The target is a PPC domain-containing protein from Advenella, and the sequence here may be just one domain of it. The binder is a 73-residue minibinder. Every structure and binding outcome below comes from computation, not measurement.

Target sequence: MQRLSSRVLSLAQHGQRNWVLDVPEGASIWEWVATAFMQHDIQSAHLDIMGGRLLSAIFYTGYPDPAGKRIAQYGAPNHVGNATLISAMGIYGKDKGAQPMLHCHGCLVTGSGLTQGGHLDTAQCIVGRDGLRIYVTATSDIEFVARLDATSGMYVFHPQLAAHMDGNADRAAVAAGQER

Starting binder sequence: MDERKRRKLRRRLRIFKKVAEESPERYYGNFLIKLAEALGGVSEDEIREVAREVGLSDELLEAVLEAVRRHRR

Co-folded model of the target and the binder:
């Protein structure tokens, strides 16, 4: 039996909900997503953003840890004003304490034409003119749980069976990362 | 309150806690309005009990209760 790395886990799922969320001008991406997901009982989802304007944004870039204690770390926050978000993707899930989390990375063009990007602080990414469309793929059989990855020192989402699916032996085999 | 309704209340208050901790007050007012709508039929005592379970601060709990009271008026 061949084992996958403990850092690489996968699960197959059935039943997903595809949805379009429009975030209005002036709203925080995080606040609007969290509100919509609270209203619709979405606990886990993948998010894709294929364009839109931001009035302001904060993002972080990774670089090697000068102390050598982890592979990478984030630097100081990068603040930008008006920008065009070229694209972004994110995963919405929870940590082990059941606190909701949205990890989102994106690429944007500033007013000066500079292309930048990294880990978006979505709470401080404020949607600009014409709003922002988010394509949501919500899951019900699988949830995403963030765990601290010792190699990177960052939280990494791992798929696992949702609580209502815990008695399914087929899912347990898939949870071990597709033992194939 | 049955366990299914209790779990849903707990989840919603956890989301609010995270939103409020990460956002300035002006950015979570919409969440509070929608939360108050979602908590229809939940008593203030039930909200206090579950808020204590999730570790919601007294200030945030009172914000939730005020939003609920405003919605019900």
């Amino acid at each position: 039996m061949q084992r996958l790395s403990s850092r690489v886990l996968s699960l197959a799922q059935h039943g997903q909900r595809n949805w379009v969320l429009d975030v209005p001008e002036g709203a925080s991406i995080w606040e609007w997503v969290a509100t919509a997901f609270m209203q619709h009982d979405i606990q886990s989802a993948h998010l894709d953003i294929m364009g839109g304007r931001l009035l302001s944004a904060i993002f972080y870039t990774g670089y090697p840890d000068p102390a050598g204690k982890r592979i990478a770390q984030y630097g100081a926050p990068n603040h930008v004003g008006n920008a065009t978000l070229i694209s972004a993707m994110g995963i919405y899930g929870k940590d082990k304490g059941a606190q909701p989390m949205l990890h989102c990375h994106g690429c944007l063009v500033t007013g000066s034409g500079l292309t930048q990007g990294g880990h978006l602080d979505t709470a401080q990414c404020i949607v600009g003119r014409d709003g922002l469309r988010i394509y949501v793929t919500a899951t019900s059989d699988i949830e995403f749980v963030a765990r601290l990855d010792a190699t990177s020192g960052m939280y990494v989402f791992h798929p696992q069976l949702a609580a209502h699916m815990d008695g399914n032996a087929d899912r347990a085999a898939v949870a071990a990362g597709q033992e194939r | 309150m049955d366990e299914r309704k209790r779990r849903k209340l707990r989840r919603r208050l956890r989301i609010f806690k995270k939103v409020a901790e990460e956002s300035p007050e002006r950015y979570y007012g919409n969440f509070l309005i929608k939360l108050a709508e979602a908590l229809g039929g939940v008593s203030e005592d039930e909200i206090r009990e579950v808020a204590r379970e999730v570790g919601l601060s007294d200030e945030l709990l009172e914000a939730v209760l005020e939003a609920v009271r405003r919605h019900r008026r």

The site centres on a target helix bearing W30, E31, W32, A34, T35, M38 and Q39, with D41, Q43, A98 and P100 nearby. The binder meets it mainly with its first two helices. All replacements are in the binder.

## Design 1

In E22→L/N30→H, the outgoing E22 hydrogen-bonds to target W30, and N30, in helix 2, rests on target W32. Carrying both, the binder is predicted to bind better than the starting design.

L22 lies against target W30, while H30 contacts target W32 and T35 and makes a backbone hydrogen bond to E31. Binder Y27 loses target S28 and I126. Better coverage of the tryptophans may explain the gain, though neither replacement is isolated. Both carry forward.

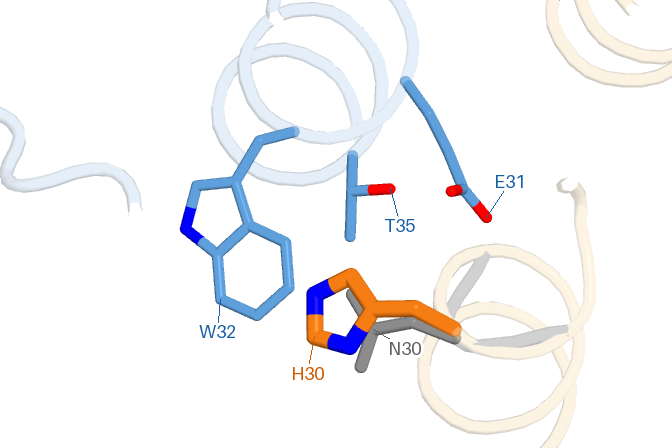
N30→H beside target E31, W32 and T35, with the old side chain gray, the new one orange and target residues blue. Here and below, any dashes link polar atoms that lie close in one sampled model; the text counts only contacts that most of the models share.

## Design 2

R11→E/L22→Q/G29→L alters R11, which bonds to target D41 and Q43; L22, on target W30; and G29, whose backbone hydrogen-bonds to target E31. Checked computationally, it looks like a downgrade from the best design so far.

Q22 still meets target W30 and adds a hydrogen bond, but E11 only grazes Q43 and L29 has no lasting contact. Losing the D41 salt bridge and the E31 backbone bond plausibly outweighs the addition.

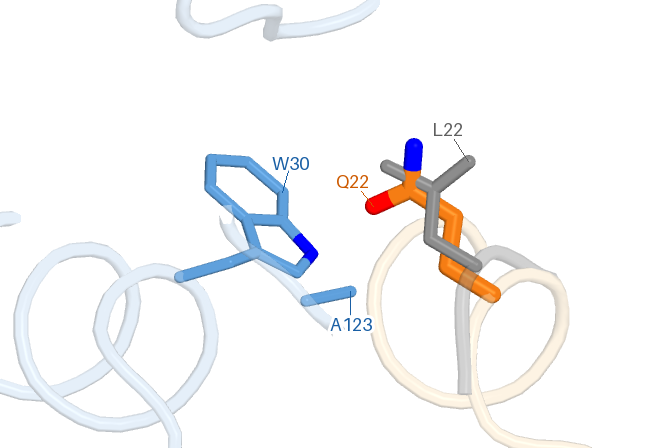
L22→Q with target W30 and A123.

## Design 3

K8→R/V19→I/Y27→A involves K8, salt-bridged to target D41; V19, against target W30; and loop residue Y27, which brushes target E31. The flag on this set is a large predicted affinity loss.

The binder has no reliable placement, so new contacts cannot be read. Isoleucine might crowd the tryptophan, but the other replacements could equally contribute.

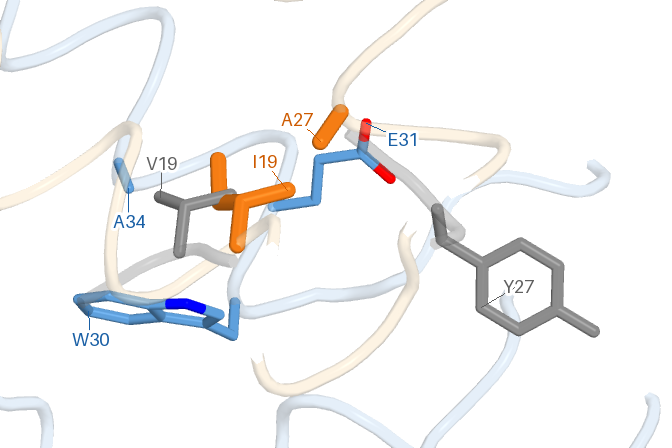
V19→I and Y27→A with target W30, E31 and A34.

## Design 4

The change is S23→D/Y28→H/R52→K. Loop residues S23 and Y28 skim target W30 and E31 respectively, and R52, in helix 3, has no stable contact. The modelled hold on the target is much looser.

No dependable binding mode emerges. Aspartate near target E31 could be repelled, although such slight original contacts explain little.

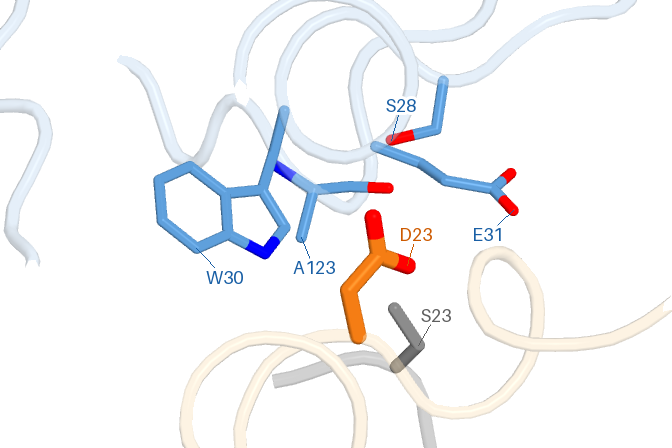
S23→D, laid onto the earlier design's pose, with target S28, W30, E31 and A123.

## Design 5

R14→K/V19→R/A38→V replaces R14, on target A98; V19, on target W30; and A38, at the edge of target M38. With these, predicted binding is severely impaired relative to the best design so far.

The pose is uncertain. A long, charged arginine may fit badly where valine sat, which would make crowding at binder position 19 a theme shared with design 3.

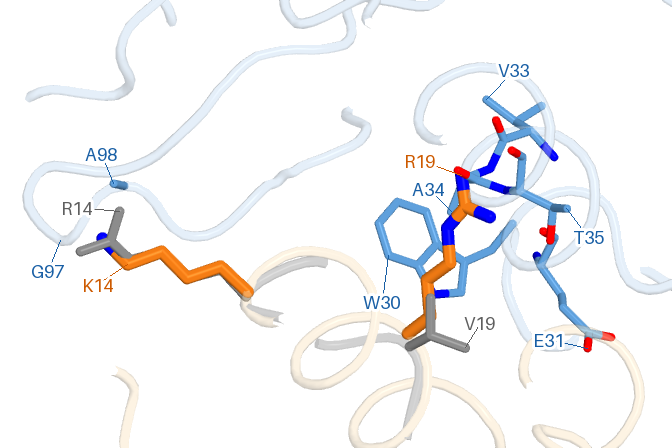
V19→R and R14→K, overlaid on the earlier pose, with target residues including W30, E31, A34 and A98.

## Design 6

In R12→Y/I15→F/Y28→H, the original R12 contacts target M38 and pairs with D41, I15 sits between target M38 and P100, and Y28 grazes target E31. In silico, this looks like a major downgrade.

The model cannot place the binder with confidence. Tyrosine gives up a positive charge and phenylalanine may overfill the space beside target M38, so there are at least two possible causes.

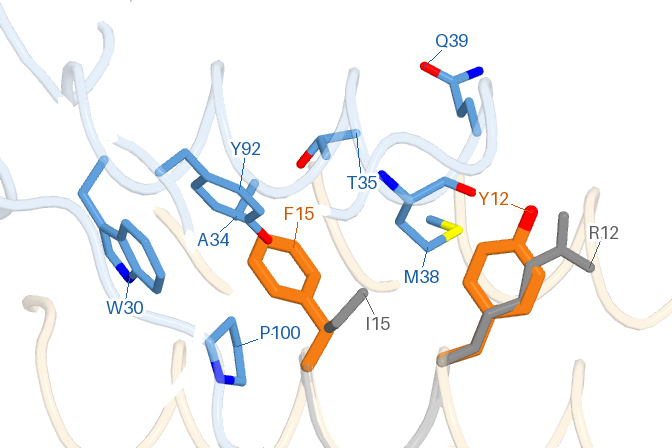
I15→F and R12→Y, overlaid on the earlier pose, with target residues including A34, M38, Y92 and P100.

## Design 7

K18→R/R52→K changes K18, which lies across target W30 and P100, and R52, which has no regular target partner. The prediction flags little or no change in affinity.

R18 keeps both contacts and adds a salt bridge to target D95 and a hydrogen bond to the P100 backbone, while K52 stays uninvolved. The new bonds may merely replace bonds to water. The best design so far, design 1, stands.

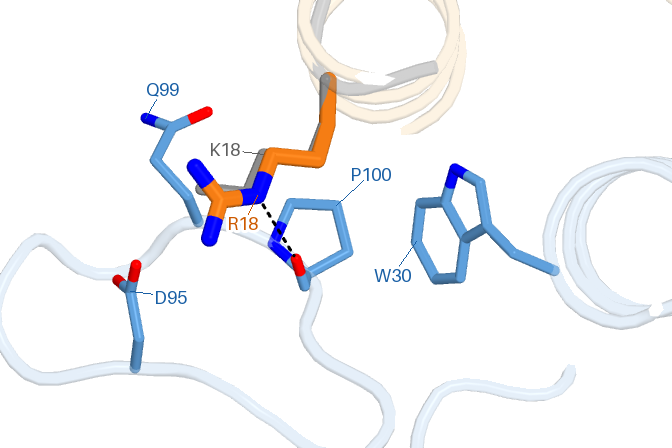
K18→R with target W30, D95, Q99 and P100.

## Design 8

Next is K8→Y/I15→V/K17→H. K8 pairs with target D41, I15 contacts target M38 and P100, and K17 only brushes target Q99. The predicted grip is far weaker.

There is no trustworthy pose to inspect. Tyrosine cannot form the salt bridge, and valine may underfill the space. Together with design 6, this suggests, without isolating it, that size matters at binder position 15.

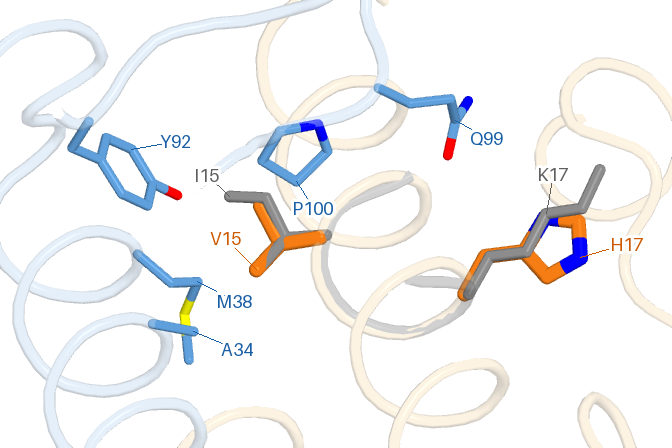
I15→V and K17→H, overlaid on the earlier pose, with target A34, M38, Y92, Q99 and P100.

## Design 9

Y27→R/F31→Y/L35→Y alters Y27, marginally on target E31; F31, against target A34, T35 and M38 with a backbone bond to E31; and L35, on target M38. So modified, the binder is expected to bind much worse than the best design so far.

Its placement is unresolved. The two tyrosines bring hydroxyl groups and extra bulk to a largely nonpolar patch, which may not accommodate them.

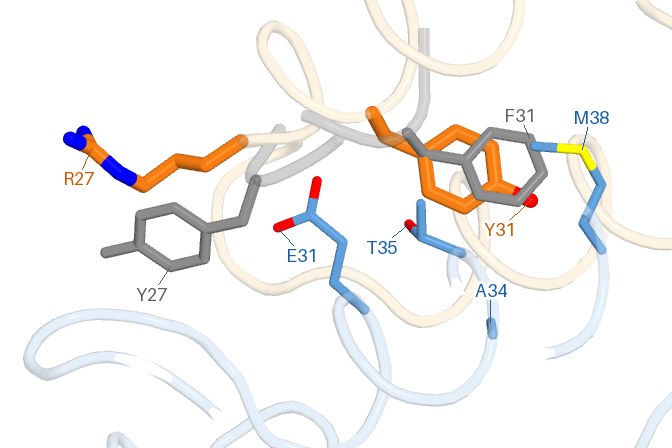
F31→Y and Y27→R, overlaid on the earlier pose, with target E31, A34, T35 and M38.

## Design 10

R14→Y/K18→E/V19→I acts on helix 1, where R14 meets target A98, K18 meets target W30 and P100, and V19 meets target W30. The computational check points to a steep downgrade.

No convincing complex forms in the model. Glutamate reverses the charge near target D95. V19→I also recurs from design 3, which adds suspicion without separating its effect.

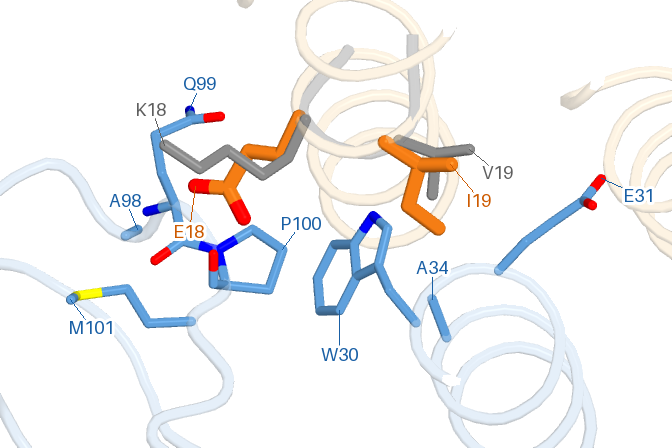
K18→E and V19→I, overlaid on the earlier pose, with target residues including W30, E31, A34 and P100.

## Design 11

In R12→K/P24→Q/Y28→H, R12 starts on target M38 and D41, loop residue P24 has no consistent contact, and Y28 skims target E31. This set is flagged for a predicted affinity gain.

K12 keeps target M38 but loses the salt bridge, and H28 remains marginal. Q24 contacts and hydrogen-bonds to target Q124, the L22 backbone also bonds to Q124, and I15 reaches target A34. These additions may account for the gain, and all three replacements carry forward.

With Y28→H tolerated here and R52→K in design 7, S23→D becomes the main suspect in design 4.

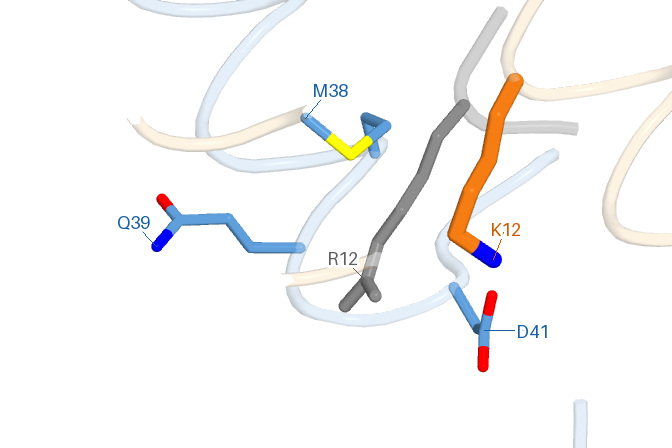
R12→K with target M38, Q39 and D41.

## Design 12

The change H30→V/L35→I falls in helix 2, where H30 rests on target W32 and T35, and L35 on target M38. The computed hold is far looser than that of the best design so far.

The binder finds no well-defined position. Both new side chains branch close to the backbone, which can suit a helix poorly and may alter its fit to the target.

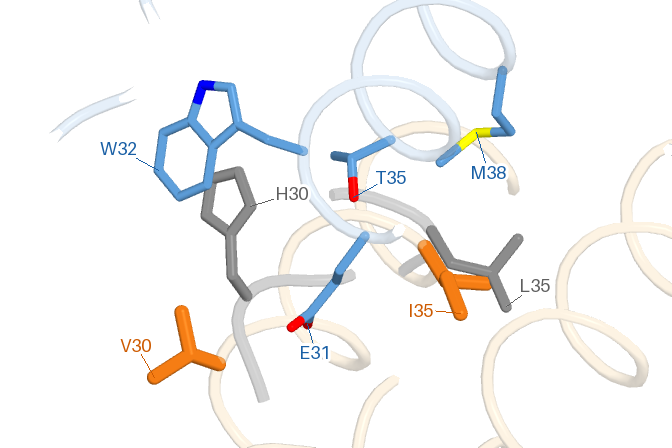
H30→V and L35→I, overlaid on the earlier pose, with target E31, W32, T35 and M38.

## Design 13

R11→F/R14→Y/L22→M replaces R11, on target Q43; R14, on target A98; and L22, on target W30 with its backbone bonded to Q124. Bearing these, the binder is greatly impaired in predicted binding.

The pose is too uncertain to give contacts. Two rigid rings may fit poorly where flexible arginines lay, and they remove positive charge from the helix facing target D41.

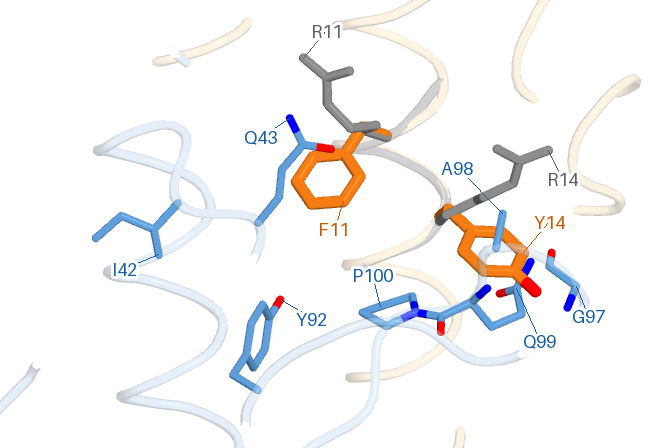
R11→F and R14→Y, overlaid on the earlier pose, with target residues including Q43, Y92 and A98.

## Design 14

In L22→M/H30→T/K34→A, L22 engages target W30 and Q124, H30 covers target W32 and T35, and K34 lies along target T35 and Q39. Modelling shows a substantial downgrade.

M22 keeps its contacts and adds target A123, but T30 retains only W32 and A34 only Q39. Elsewhere, binder K8 loses target D41, R14 loses A98, and I15 loses A34. The shorter side chains both let go of target T35, which may unsettle the wider interface.

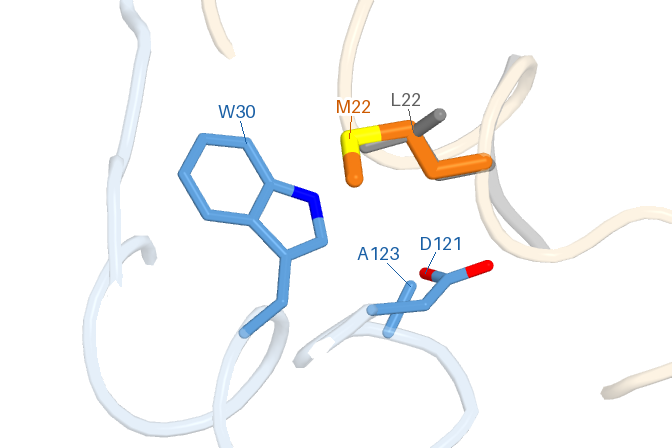
L22→M with target W30, D121 and A123.

## Design 15

K12→R/K18→R/Y27→D changes K12, on target M38; K18, on target W30 and P100; and Y27, now without a persistent contact. The flag here is a predicted affinity gain over the best design so far.

The restored R12 contacts target M38, hydrogen-bonds to its backbone and regains the D41 salt bridge. R18 keeps the lysine's contacts, and D27 stays clear of the target. Binder V19 gains target E31, while Q24 loses Q124. R12 offers the most visible explanation, but it is not isolated, and design 11 improved without it. All three replacements are kept.

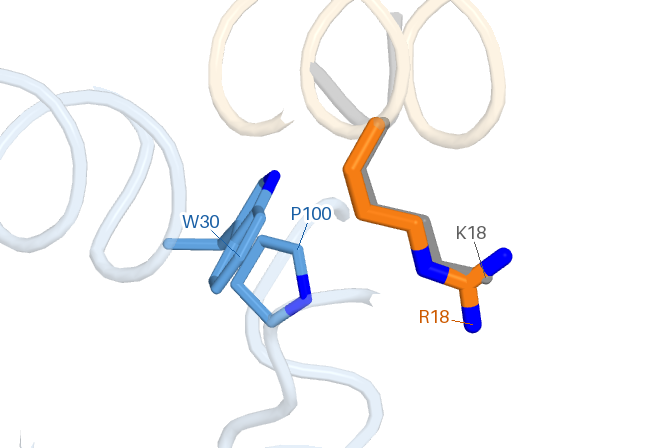
K18→R with target W30 and P100.

## What the target wants

Design 15 is the best overall, with a confidently modelled interface and far better predicted binding than the start. Its net replacements are K18→R/E22→L/P24→Q/Y27→D/Y28→H/N30→H.

Final binder sequence: MDERKRRKLRRRLRIFKRVAELSQERDHGHFLIKLAEALGGVSEDEIREVAREVGLSDELLEAVLEAVRRHRR

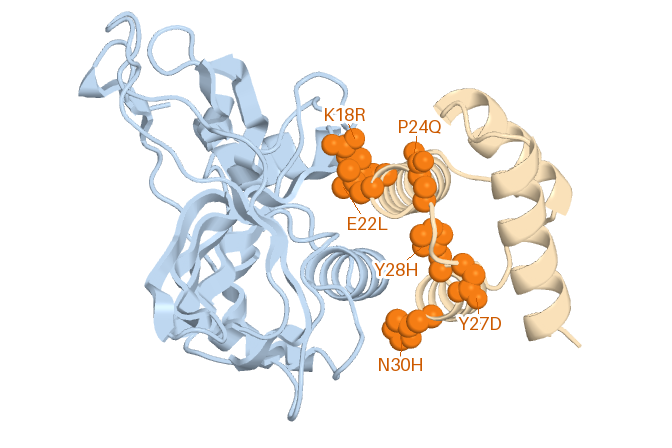
The final complex, with the target pale blue, the binder pale orange and side chains that differ from the start as orange spheres.

The predictions favor a closely fitted nonpolar centre: binder I15, F31 and L35 around target M38, and V19 and L22 against target W30. Beside it, they favor positive side chains at binder positions 8, 11 and 12 facing target D41, R14 on target A98, and lysine or arginine at 18 across target W30 and P100. Binder H30 and K34 are long enough to cover target T35, with H30 also meeting W32. In the final model, the loop adds hydrogen bonds from binder R26 to the target A123 backbone and from H28 to target E31.

The predictions disfavor sets that resize or reshape binder positions 15, 19, 31 or 35, shorten 30 and 34, or put acidic or aromatic side chains in place of the basic interface residues of helix 1. Because every design combines replacements, these preferences are inferences from groups of changes.